# Fitting a Small Helical Binder to Flavodoxin

A histidine on a loop supplied the only aromatic ring in this binding site on flavodoxin from Actinomycetes. The site also included neighbouring loops and a helical patch rich in alanine, valine and leucine. A 63-residue minibinder was varied against this surface, with each variant built on the best design so far, called the baseline. All structures and binding effects described here were computed rather than measured.

Target sequence: MNTIDGPILVVYASRHGATQAIADRIATTLTGAGHRVDLRAAHERLDVSDYDTFVIGSAIHGNCWLRDASDFVDRNIDHLTTRPVWLFSSGPLGTDTTDAAGRDLRTSSVPTDVTEFSQAIHPRDHRVFFGALDAATLSASEKAVRRLPALRGLMPEGDFRNWAQIEAWARDVAAQARQPDPPTGRTKPCHDQ

Starting binder: GPTLEELFEKVKEQMKMMPPMTKEELEKALDVIESIVKMRYPVSEAQIEKFREEARKDWREKQ

Here is the predicted structure of the unmutated complex.
């Protein structure tokens, strides 16, 4: 089997820690599968030219990735278009798996900017994971909004991450990182938020 | 669960009960509400902007 033997970079943007923990579990799983892996926050300075393969993820805010993650993609776009890339997003909370129209949240929650830059970088896969909410970490605005009874059920406190699903996806990434086939899909532009 | 219209009406009614806010605080709250709603509801930009403007109108009337 032909493999991509260079190191994998796992990059994340996280507001409250839940997405950082997902990125850490992905990195640990990839390492356990035999890859050399660095884990970095998207805002860090680093030279991406040292990495062969990329796993990039972000929390979802306002139907887009956090700015640190989208900025990371933008400033490294020329390198990323020539390498294997996987994307992940974290956003949905609660135990319901469908939106109000009955659509699967993992499908309906795809961020608009992911759709936009996927047209250039052609990631091998993008996966939406459920997140976690610790009310103590919320901003003042988030706390105030969460107090509104109509919205409280949409911001449930808890840990809704499916670690088995996250690890299974990471194992698929590890297996596919040994193969050179690019993905074929295209997607739509994002609005800045 | 409620329809999008029912949700927005309840949110606007409940926002009237909040402590007084500055314009900046209102806009931050509207940004958070927009993010939450977009996660759970198929919603157009026109529907969001209508809600935001109605909330701003209610806020101006309380000043």
């Amino acid at each position: 089997m032909n493999t991509i033997d260079g190191p994998i970079l796992v990059v994340y943007a996280s507001r409250h820690g839940a997405t950082q923990a997902i990125a850490d579990r992905i990195a640990t799983t990839l390492t356990g599968a035999g890859h050399r892996v660095d884990l970095r926050a998207a805002h860090e300075r680093l030279d991406v030219s040292d990495y062969d393969t990329f796993v990039i993820g972000s929390a979802i805010h306002g139907n887009c990735w956090l700015r640190d993650a989208s900025d990371f993609v933008d400033r490294n776009i020329d390198h990323l278009t020539t390498r294997p890339v996987w994307l992940f997003s974290s956003g949905p909370l609660g135990t319901d798996t469908t939106d109000a129209a009955g659509r699967d949240l993992r499908t309906s929650s795809v961020p608009t900017d992911v759709t936009e830059f996927s047209q250039a970088i052609h990631p091998r896969d993008h996966r939406v994971f459920f997140g976690a909410l610790d009310a103590a970490t919320l901003s003042a605005s988030e706390k105030a909004v969460r107090r509104l009874p109509a919205l409280r059920g949409l911001m449930p406190e808890g840990d809704f991450r499916n670690w088995a699903q996250i690890e299974a996806w990471a194992r698929d990434v590890a297996a596919q990182a040994r193969q050179p086939d690019p993905p074929t899909g295209r997607t739509k532009p994002c609005h800045d938020q | 669960g409620p329809t999008l219209e029912e949700l927005f009406e309840k949110v606007k009614e409940q926002m009237k009960m909040m402590p007084p806010m500055t314009k900046e605080e209102l806009e931050k709250a509207l940004d958070v509400i927009e993010s939450i709603v977009k996660m759970r509801y198929p919603v157009s930009e026109a529907q969001i902007e209508k809600f935001r403007e109605e909330a701003r109108k209610d806020w101006r009337e309380k000043q």

## Variant 1

The binder's first replacements were glutamine 14 to tyrosine, isoleucine 33 to leucine and serine 35 to glutamate. Gln14 and Ser35 had hydrogen-bonded to the target backbone at Ala150 and Gly62 respectively, while Ile33 lay against the target's Val145 and Leu151.

The predicted loss was large. No reliable bound arrangement emerged, leaving the cause open.

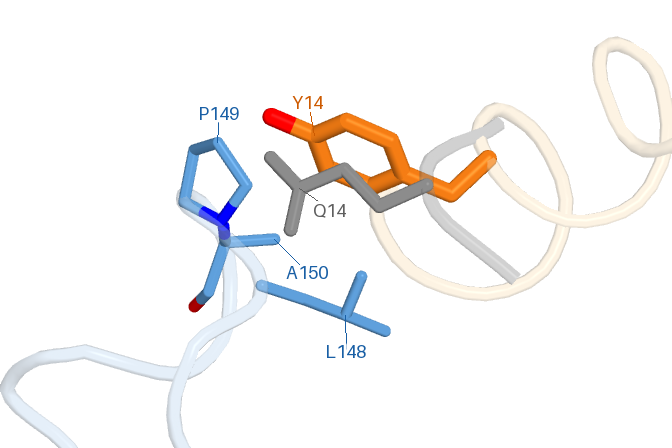
Glutamine 14 to tyrosine, with the old side chain in gray, the new in orange, and target Leu148, Pro149 and Ala150 in blue. In every panel, a dashed line is a polar contact in that particular model; the discussion ignores those that don't recur across predictions.

## Variant 2

Next came serine 35 to tyrosine, methionine 39 to lysine and proline 42 to methionine. On the target, Ser35 had met Gly62, Met39 had nestled against Ile60, Gly91 and Pro92, and Pro42 had touched Ala101.

The modelled interface deteriorated sharply. The binder shifted, and Lys39 hydrogen-bonded to Gly91 but left Ile60 and Pro92. A charge may have suited that nonpolar spot poorly.

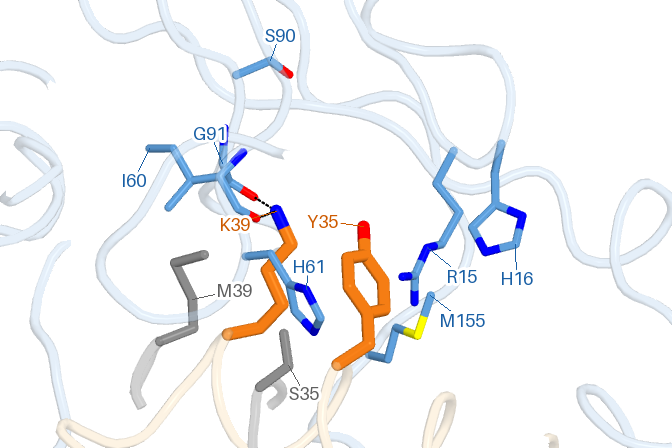
Methionine 39 to lysine and serine 35 to tyrosine, near target Ile60, His61, Gly91 and Met155.

## Variant 3

This variant changed alanine 29 to glutamate, isoleucine 33 to tyrosine and serine 35 to asparagine. Ala29 had grazed the target's Ser141 and Val145, Ile33 had covered Val145 and Leu151, and Ser35 had bonded to Gly62.

By the model, it was much less likely to bind. Asn35 hydrogen-bonded to target Arg15, His61 and Glu142, but the binder moved and its Met39 lost Ile60. The new polar bonds perhaps could not repay the disturbed packing.

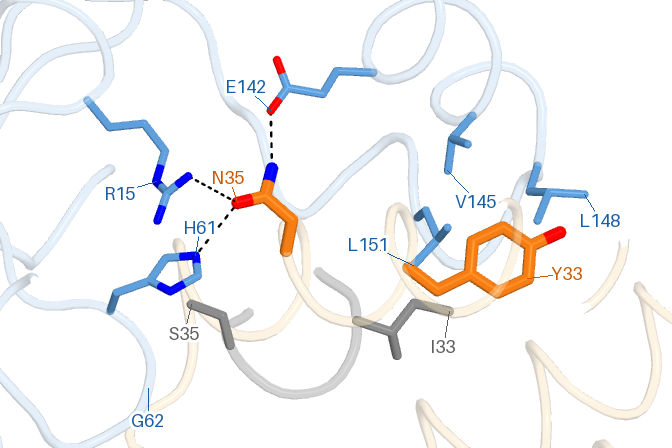
Isoleucine 33 to tyrosine and serine 35 to asparagine, with target Arg15, His61, Glu142, Val145 and Leu151.

## Variant 4

The replacements were serine 35 to aspartate, isoleucine 36 to threonine and arginine 40 to tyrosine. Ser35 had bonded to target Gly62, and Ile36 had touched Leu154 and Met155. Arg40 had lain against target Leu105 and Leu154 and hydrogen-bonded to the backbone at Leu93 and Ala100.

The combination was predicted to be advantageous and became the baseline. Thr36 and Tyr40 preserved their predecessors' contacts, while Asp35 kept Gly62 and added target His61. Tyrosine may have done arginine's job with a less flexible side chain, though no replacement could be credited alone.

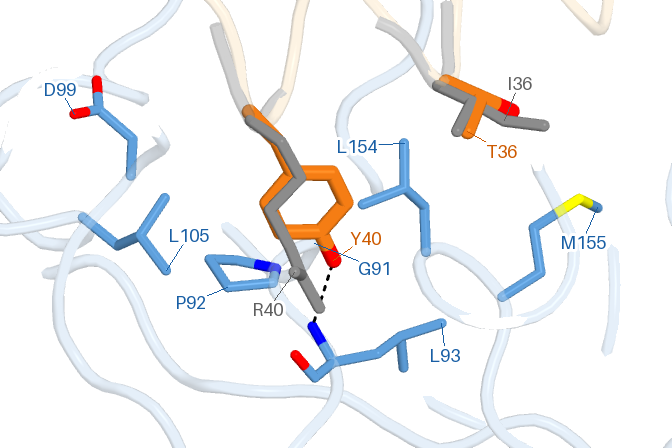
Arginine 40 to tyrosine and isoleucine 36 to threonine, with target Leu93, Leu105, Leu154 and Met155.

## Variant 5

Valine 11 to alanine was combined with lysine 28 to phenylalanine and valine 32 to arginine. Val11 had touched target Leu151, Lys28 had skimmed Ser141, and Val32 had rested on Ser141, Glu142 and Val145.

The modelled interaction got much weaker, with no dependable placement of the binder. Arginine may have been too long for valine's space.

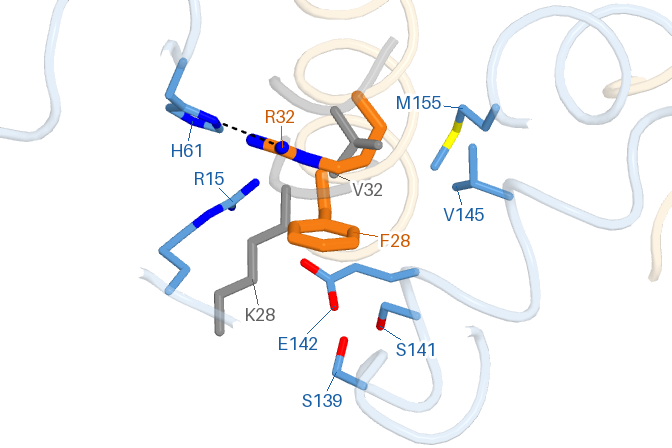
Valine 32 to arginine and lysine 28 to phenylalanine, near target Ser141, Glu142 and Val145.

## Variant 6

The binder's second helix received isoleucine 33 to leucine, valine 37 to glutamate and methionine 39 to threonine. Ile33 and, marginally, Val37 had touched target Leu151, while Met39 had reached Ile60, Gly91 and Pro92.

These were predicted to be severely damaging. The complex was too uncertain to read, but the helix had plausibly given up too much nonpolar surface.

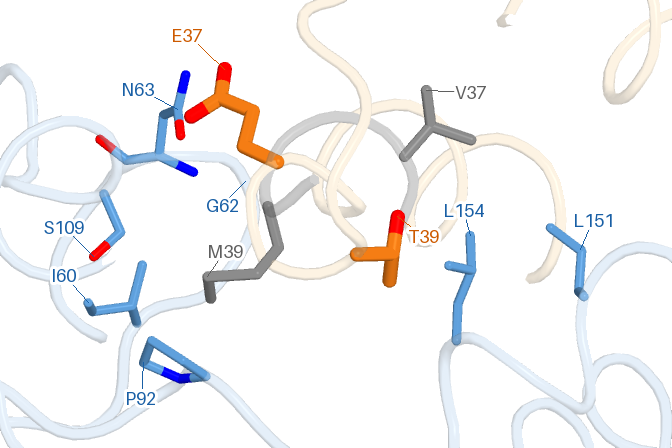
Methionine 39 to threonine and valine 37 to glutamate, overlaid on the baseline's pose near target Ile60, Pro92 and Leu151.

## Variant 7

Here the replacements were glutamine 14 to valine, isoleucine 33 to phenylalanine and tyrosine 41 to aspartate. Their target partners had included Ala150, Val145 and Ala100, respectively.

Binding became far less likely by the model, which found no convincing complex. Valine's side chain cannot hydrogen-bond, and phenylalanine is bulkier than isoleucine, so either might have contributed.

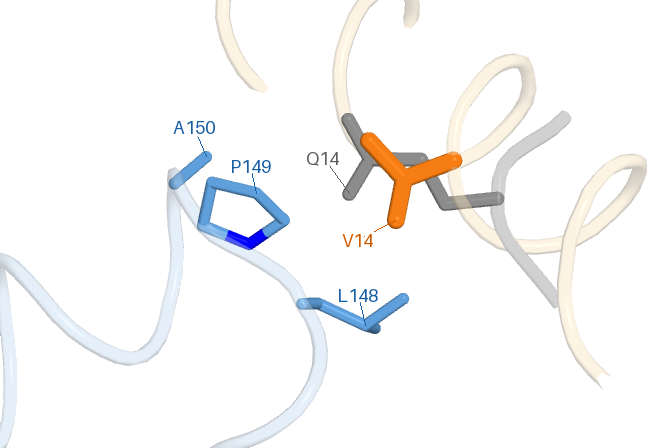
Glutamine 14 to valine, beside target Leu148, Pro149 and Ala150.

## Variant 8

This variant changed valine 11 to isoleucine, glutamine 14 to glutamate and alanine 29 to arginine. Val11 had touched target Leu151, Gln14 had met Pro149 and Ala150, and Ala29 had only brushed Ser141 and Val145.

The modelled interface improved, and all three replacements entered the baseline. Ile11 and Glu14 kept the earlier contacts, including the backbone hydrogen bond to Ala150. Arg29 lay along target Ser141, Ala144 and Val145, and the binder's Glu25 gained a hydrogen bond to Ser141, although its Leu7 lost Leu151. Fuller coverage of this target helix may explain the joint gain.

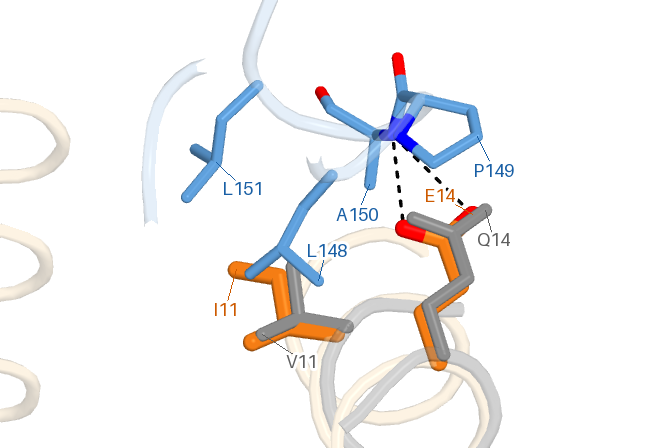
Glutamine 14 to glutamate and valine 11 to isoleucine, with target Pro149, Ala150 and Leu151.

## Variant 9

Lysine 10 to arginine came with isoleucine 33 to glutamine and tyrosine 41 to aspartate. On the target, Lys10 had touched Ala150, Ile33 had covered Val145 and Leu151, and Tyr41 had met Ala100.

A large predicted loss followed, and the binder's position was unresolved. Polar side chains were probably poor substitutes at 33 and 41.

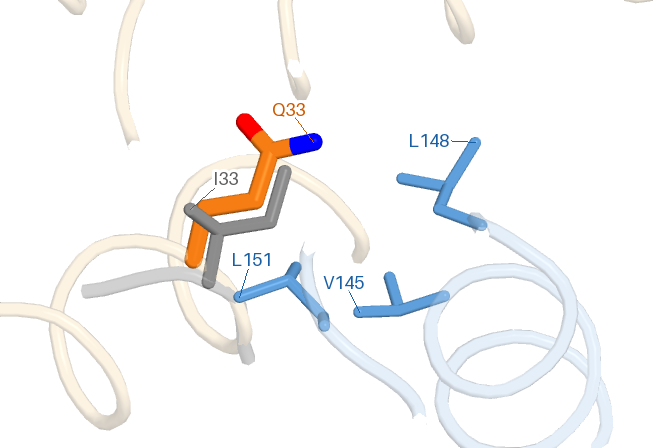
Isoleucine 33 to glutamine, overlaid on the baseline's pose near target Val145, Leu148 and Leu151.

## Variant 10

The next set was glutamate 25 to arginine, valine 32 to isoleucine and tyrosine 41 to valine. Glu25 had bonded to target Ser141, Val32 had touched Ser141, Glu142 and Val145, and Tyr41 had rested on Ala100.

The modelled interaction weakened greatly. The binder shifted, the Ser141 bond vanished, and binder Met18 left target Ala144 and Leu148. The binder's Asp35 also ended up near Glu142, where the negative charges may have repelled each other.

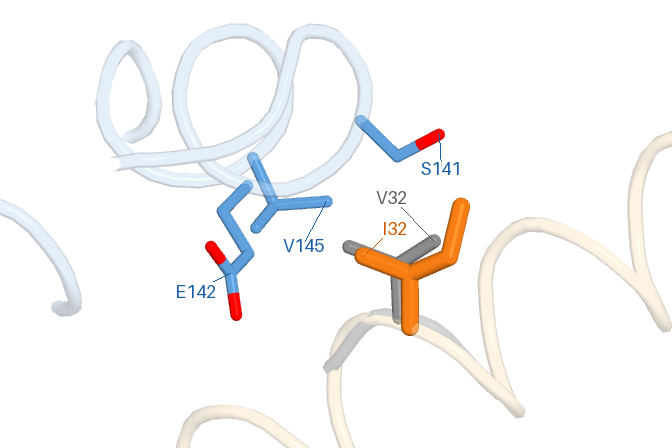
Valine 32 to isoleucine, with the old binder overlaid on the new pose beside target Ser141, Glu142 and Val145.

## Variant 11

This variant combined lysine 10 to asparagine, glutamate 14 to aspartate and methionine 39 to glutamine. Lys10 and Glu14 had both touched target Ala150, and Met39 had met Ile60, Gly91 and Pro92.

It was predicted to be highly damaging. Asp14 retained the bond to Ala150, but Asn10 hardly reached that residue and Gln39 kept only Gly91. Glutamine resembles methionine in length, suggesting that polarity was the difficulty there.

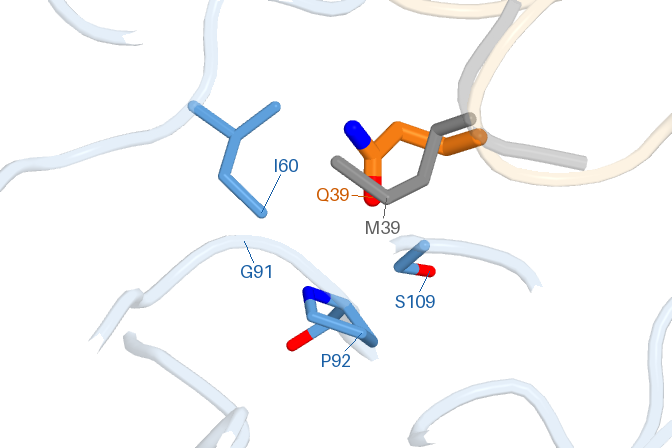
Methionine 39 to glutamine, with target Ile60, Gly91, Pro92 and Ser109.

## Variant 12

The replacements were isoleucine 33 to glycine, aspartate 35 to glutamine and methionine 39 to valine. Ile33 had covered target Val145 and Leu151, Asp35 had bonded to His61 and Gly62, and Met39 had spanned Ile60, Gly91 and Pro92.

The modelled interface deteriorated. Gly33 made little contact, Gln35 lacked the His61 hydrogen bond, and Val39 packed against Pro92 alone, though its backbone bonded to target Ser109. The smaller residues probably left nonpolar surface uncovered.

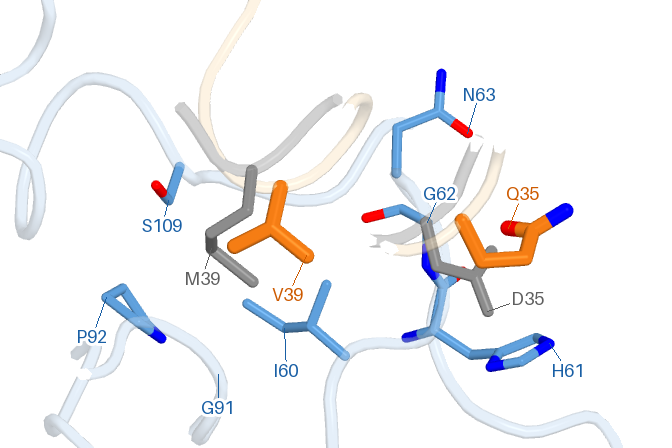
Methionine 39 to valine and aspartate 35 to glutamine, near target His61, Gly62, Pro92 and Ser109.

## Variant 13

Glutamate 14 to tyrosine accompanied tyrosine 40 to leucine and tyrosine 41 to tryptophan. Glu14 had hydrogen-bonded to target Ala150 and Tyr40 to Leu93 and Ala100, while Tyr41 had leaned on Ala100.

The model made this variant much less likely to bind and gave no trustworthy geometry. One possible cause was that leucine has no side-chain donor to offer the Leu93 backbone.

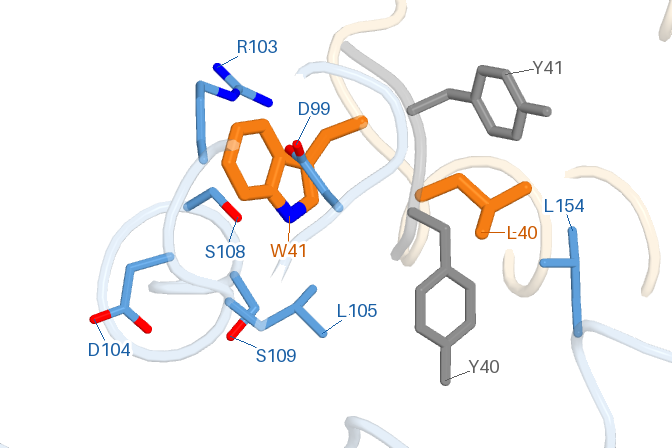
Tyrosine 40 to leucine and tyrosine 41 to tryptophan, overlaid on the baseline's pose near target Arg103, Leu105 and Leu154.

## Variant 14

This set comprised leucine 7 to phenylalanine, lysine 38 to proline and tyrosine 40 to phenylalanine. Leu7 had touched target Ala150, Lys38 had met Gly62 and Asn63, and Tyr40's side chain had engaged Leu93, Leu105 and Leu154.

The predicted loss was large. Phe7 added target Leu151 and Leu154, but Phe40, lacking a hydroxyl, lost the Leu93 bond as well as contact with Leu105. Proline, which has no backbone amide hydrogen, may also have strained the binder's helix.

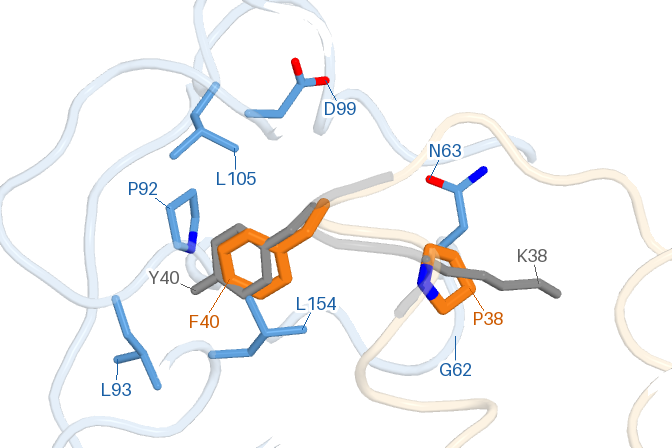
Tyrosine 40 to phenylalanine and lysine 38 to proline, with target Gly62, Asn63, Leu93 and Leu105.

## Variant 15

Arginine 29 to threonine was joined by isoleucine 33 to serine and valine 37 to methionine. Arg29 had lain along target Ser141, Ala144 and Val145, Ile33 had covered Val145 and Leu151, and Val37 had grazed Leu151.

The modelled interaction got weaker. Thr29 kept only Val145, Ser33 and Met37 made glancing contact, and binder Glu25 lost its bond to Ser141. Thinner coverage of the helical patch was the likely cost.

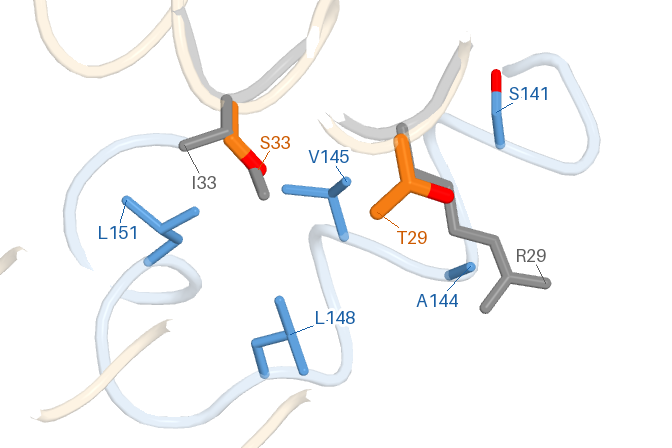
Arginine 29 to threonine and isoleucine 33 to serine, near target Ser141, Ala144, Val145 and Leu151.

## Variant 16

This variant changed leucine 7 to lysine, lysine 38 to alanine and methionine 39 to leucine. Leu7 had touched target Ala150, Lys38 had met Gly62 and Asn63, and Met39 had rested on Ile60, Gly91 and Pro92.

The result was a predicted loss. Leu39 kept methionine's partners and Lys7 gained a hydrogen bond to Ala150, while Ala38 lost Asn63 and binder Pro42 left target Ala101. These modest differences did not clearly explain the outcome.

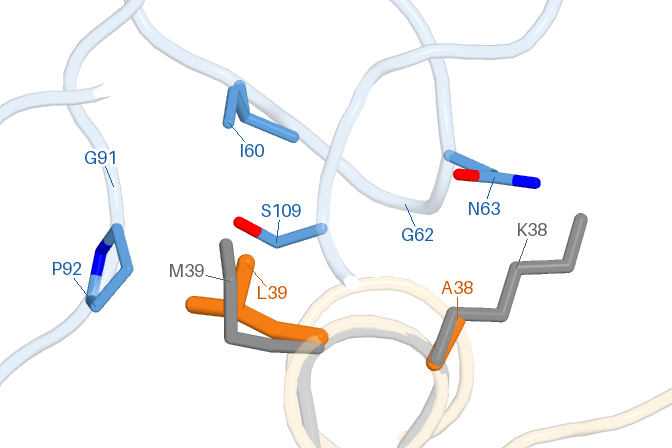
Methionine 39 to leucine and lysine 38 to alanine, with target Ile60, Gly62, Asn63 and Pro92.

## The resulting design

Variant 8, which also carried the replacements of variant 4, was the best overall. By the model, it was far more likely to bind than the starting design, and its interface was predicted with confidence.

Final binder: GPTLEELFEKIKEEMKMMPPMTKEELEKRLDVIEDTVKMYYPVSEAQIEKFREEARKDWREKQ

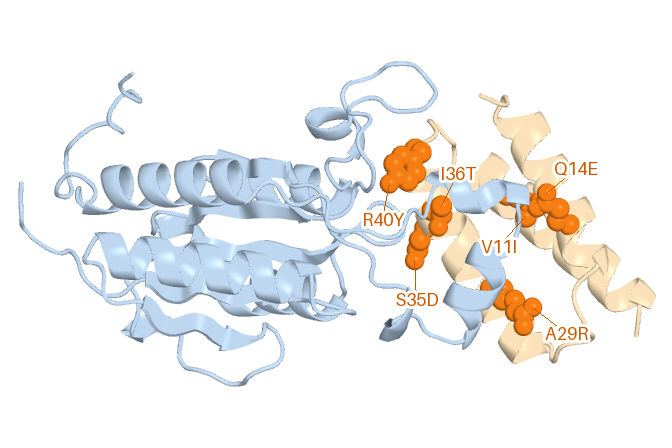
The final complex, with the target in pale blue, the binder in pale orange and side chains that differ from the start as orange spheres.

## What the predictions favored

Because replacements always came in groups, preferences at single positions remain inferences. Against the target's helical patch, from Ser141 to Met155, the predictions favored branched nonpolar side chains at binder Ile11, Val32 and Ile33, a compact Thr36, and the long reach of Arg29. Glutamate or glutamine suited position 14, beside the target's Ala150 backbone.

At the target's loops, they favored a short, polar Asp35 beside His61 and Gly62, and a flexible, nonpolar Met39 against Ile60, Gly91 and Pro92. Binder position 40 did best with tyrosine, which could both pack and hydrogen-bond to the target's Leu93 backbone, with Tyr41 resting on target Ala100.

The predictions argued against charged or polar residues at binder position 39, larger residues at 32, losing the hydrogen-bond donor at 40, and proline within the second helix. Every variant that replaced Ile33, Met39 or Tyr41 brought a predicted loss, making those the residues to be most wary of changing.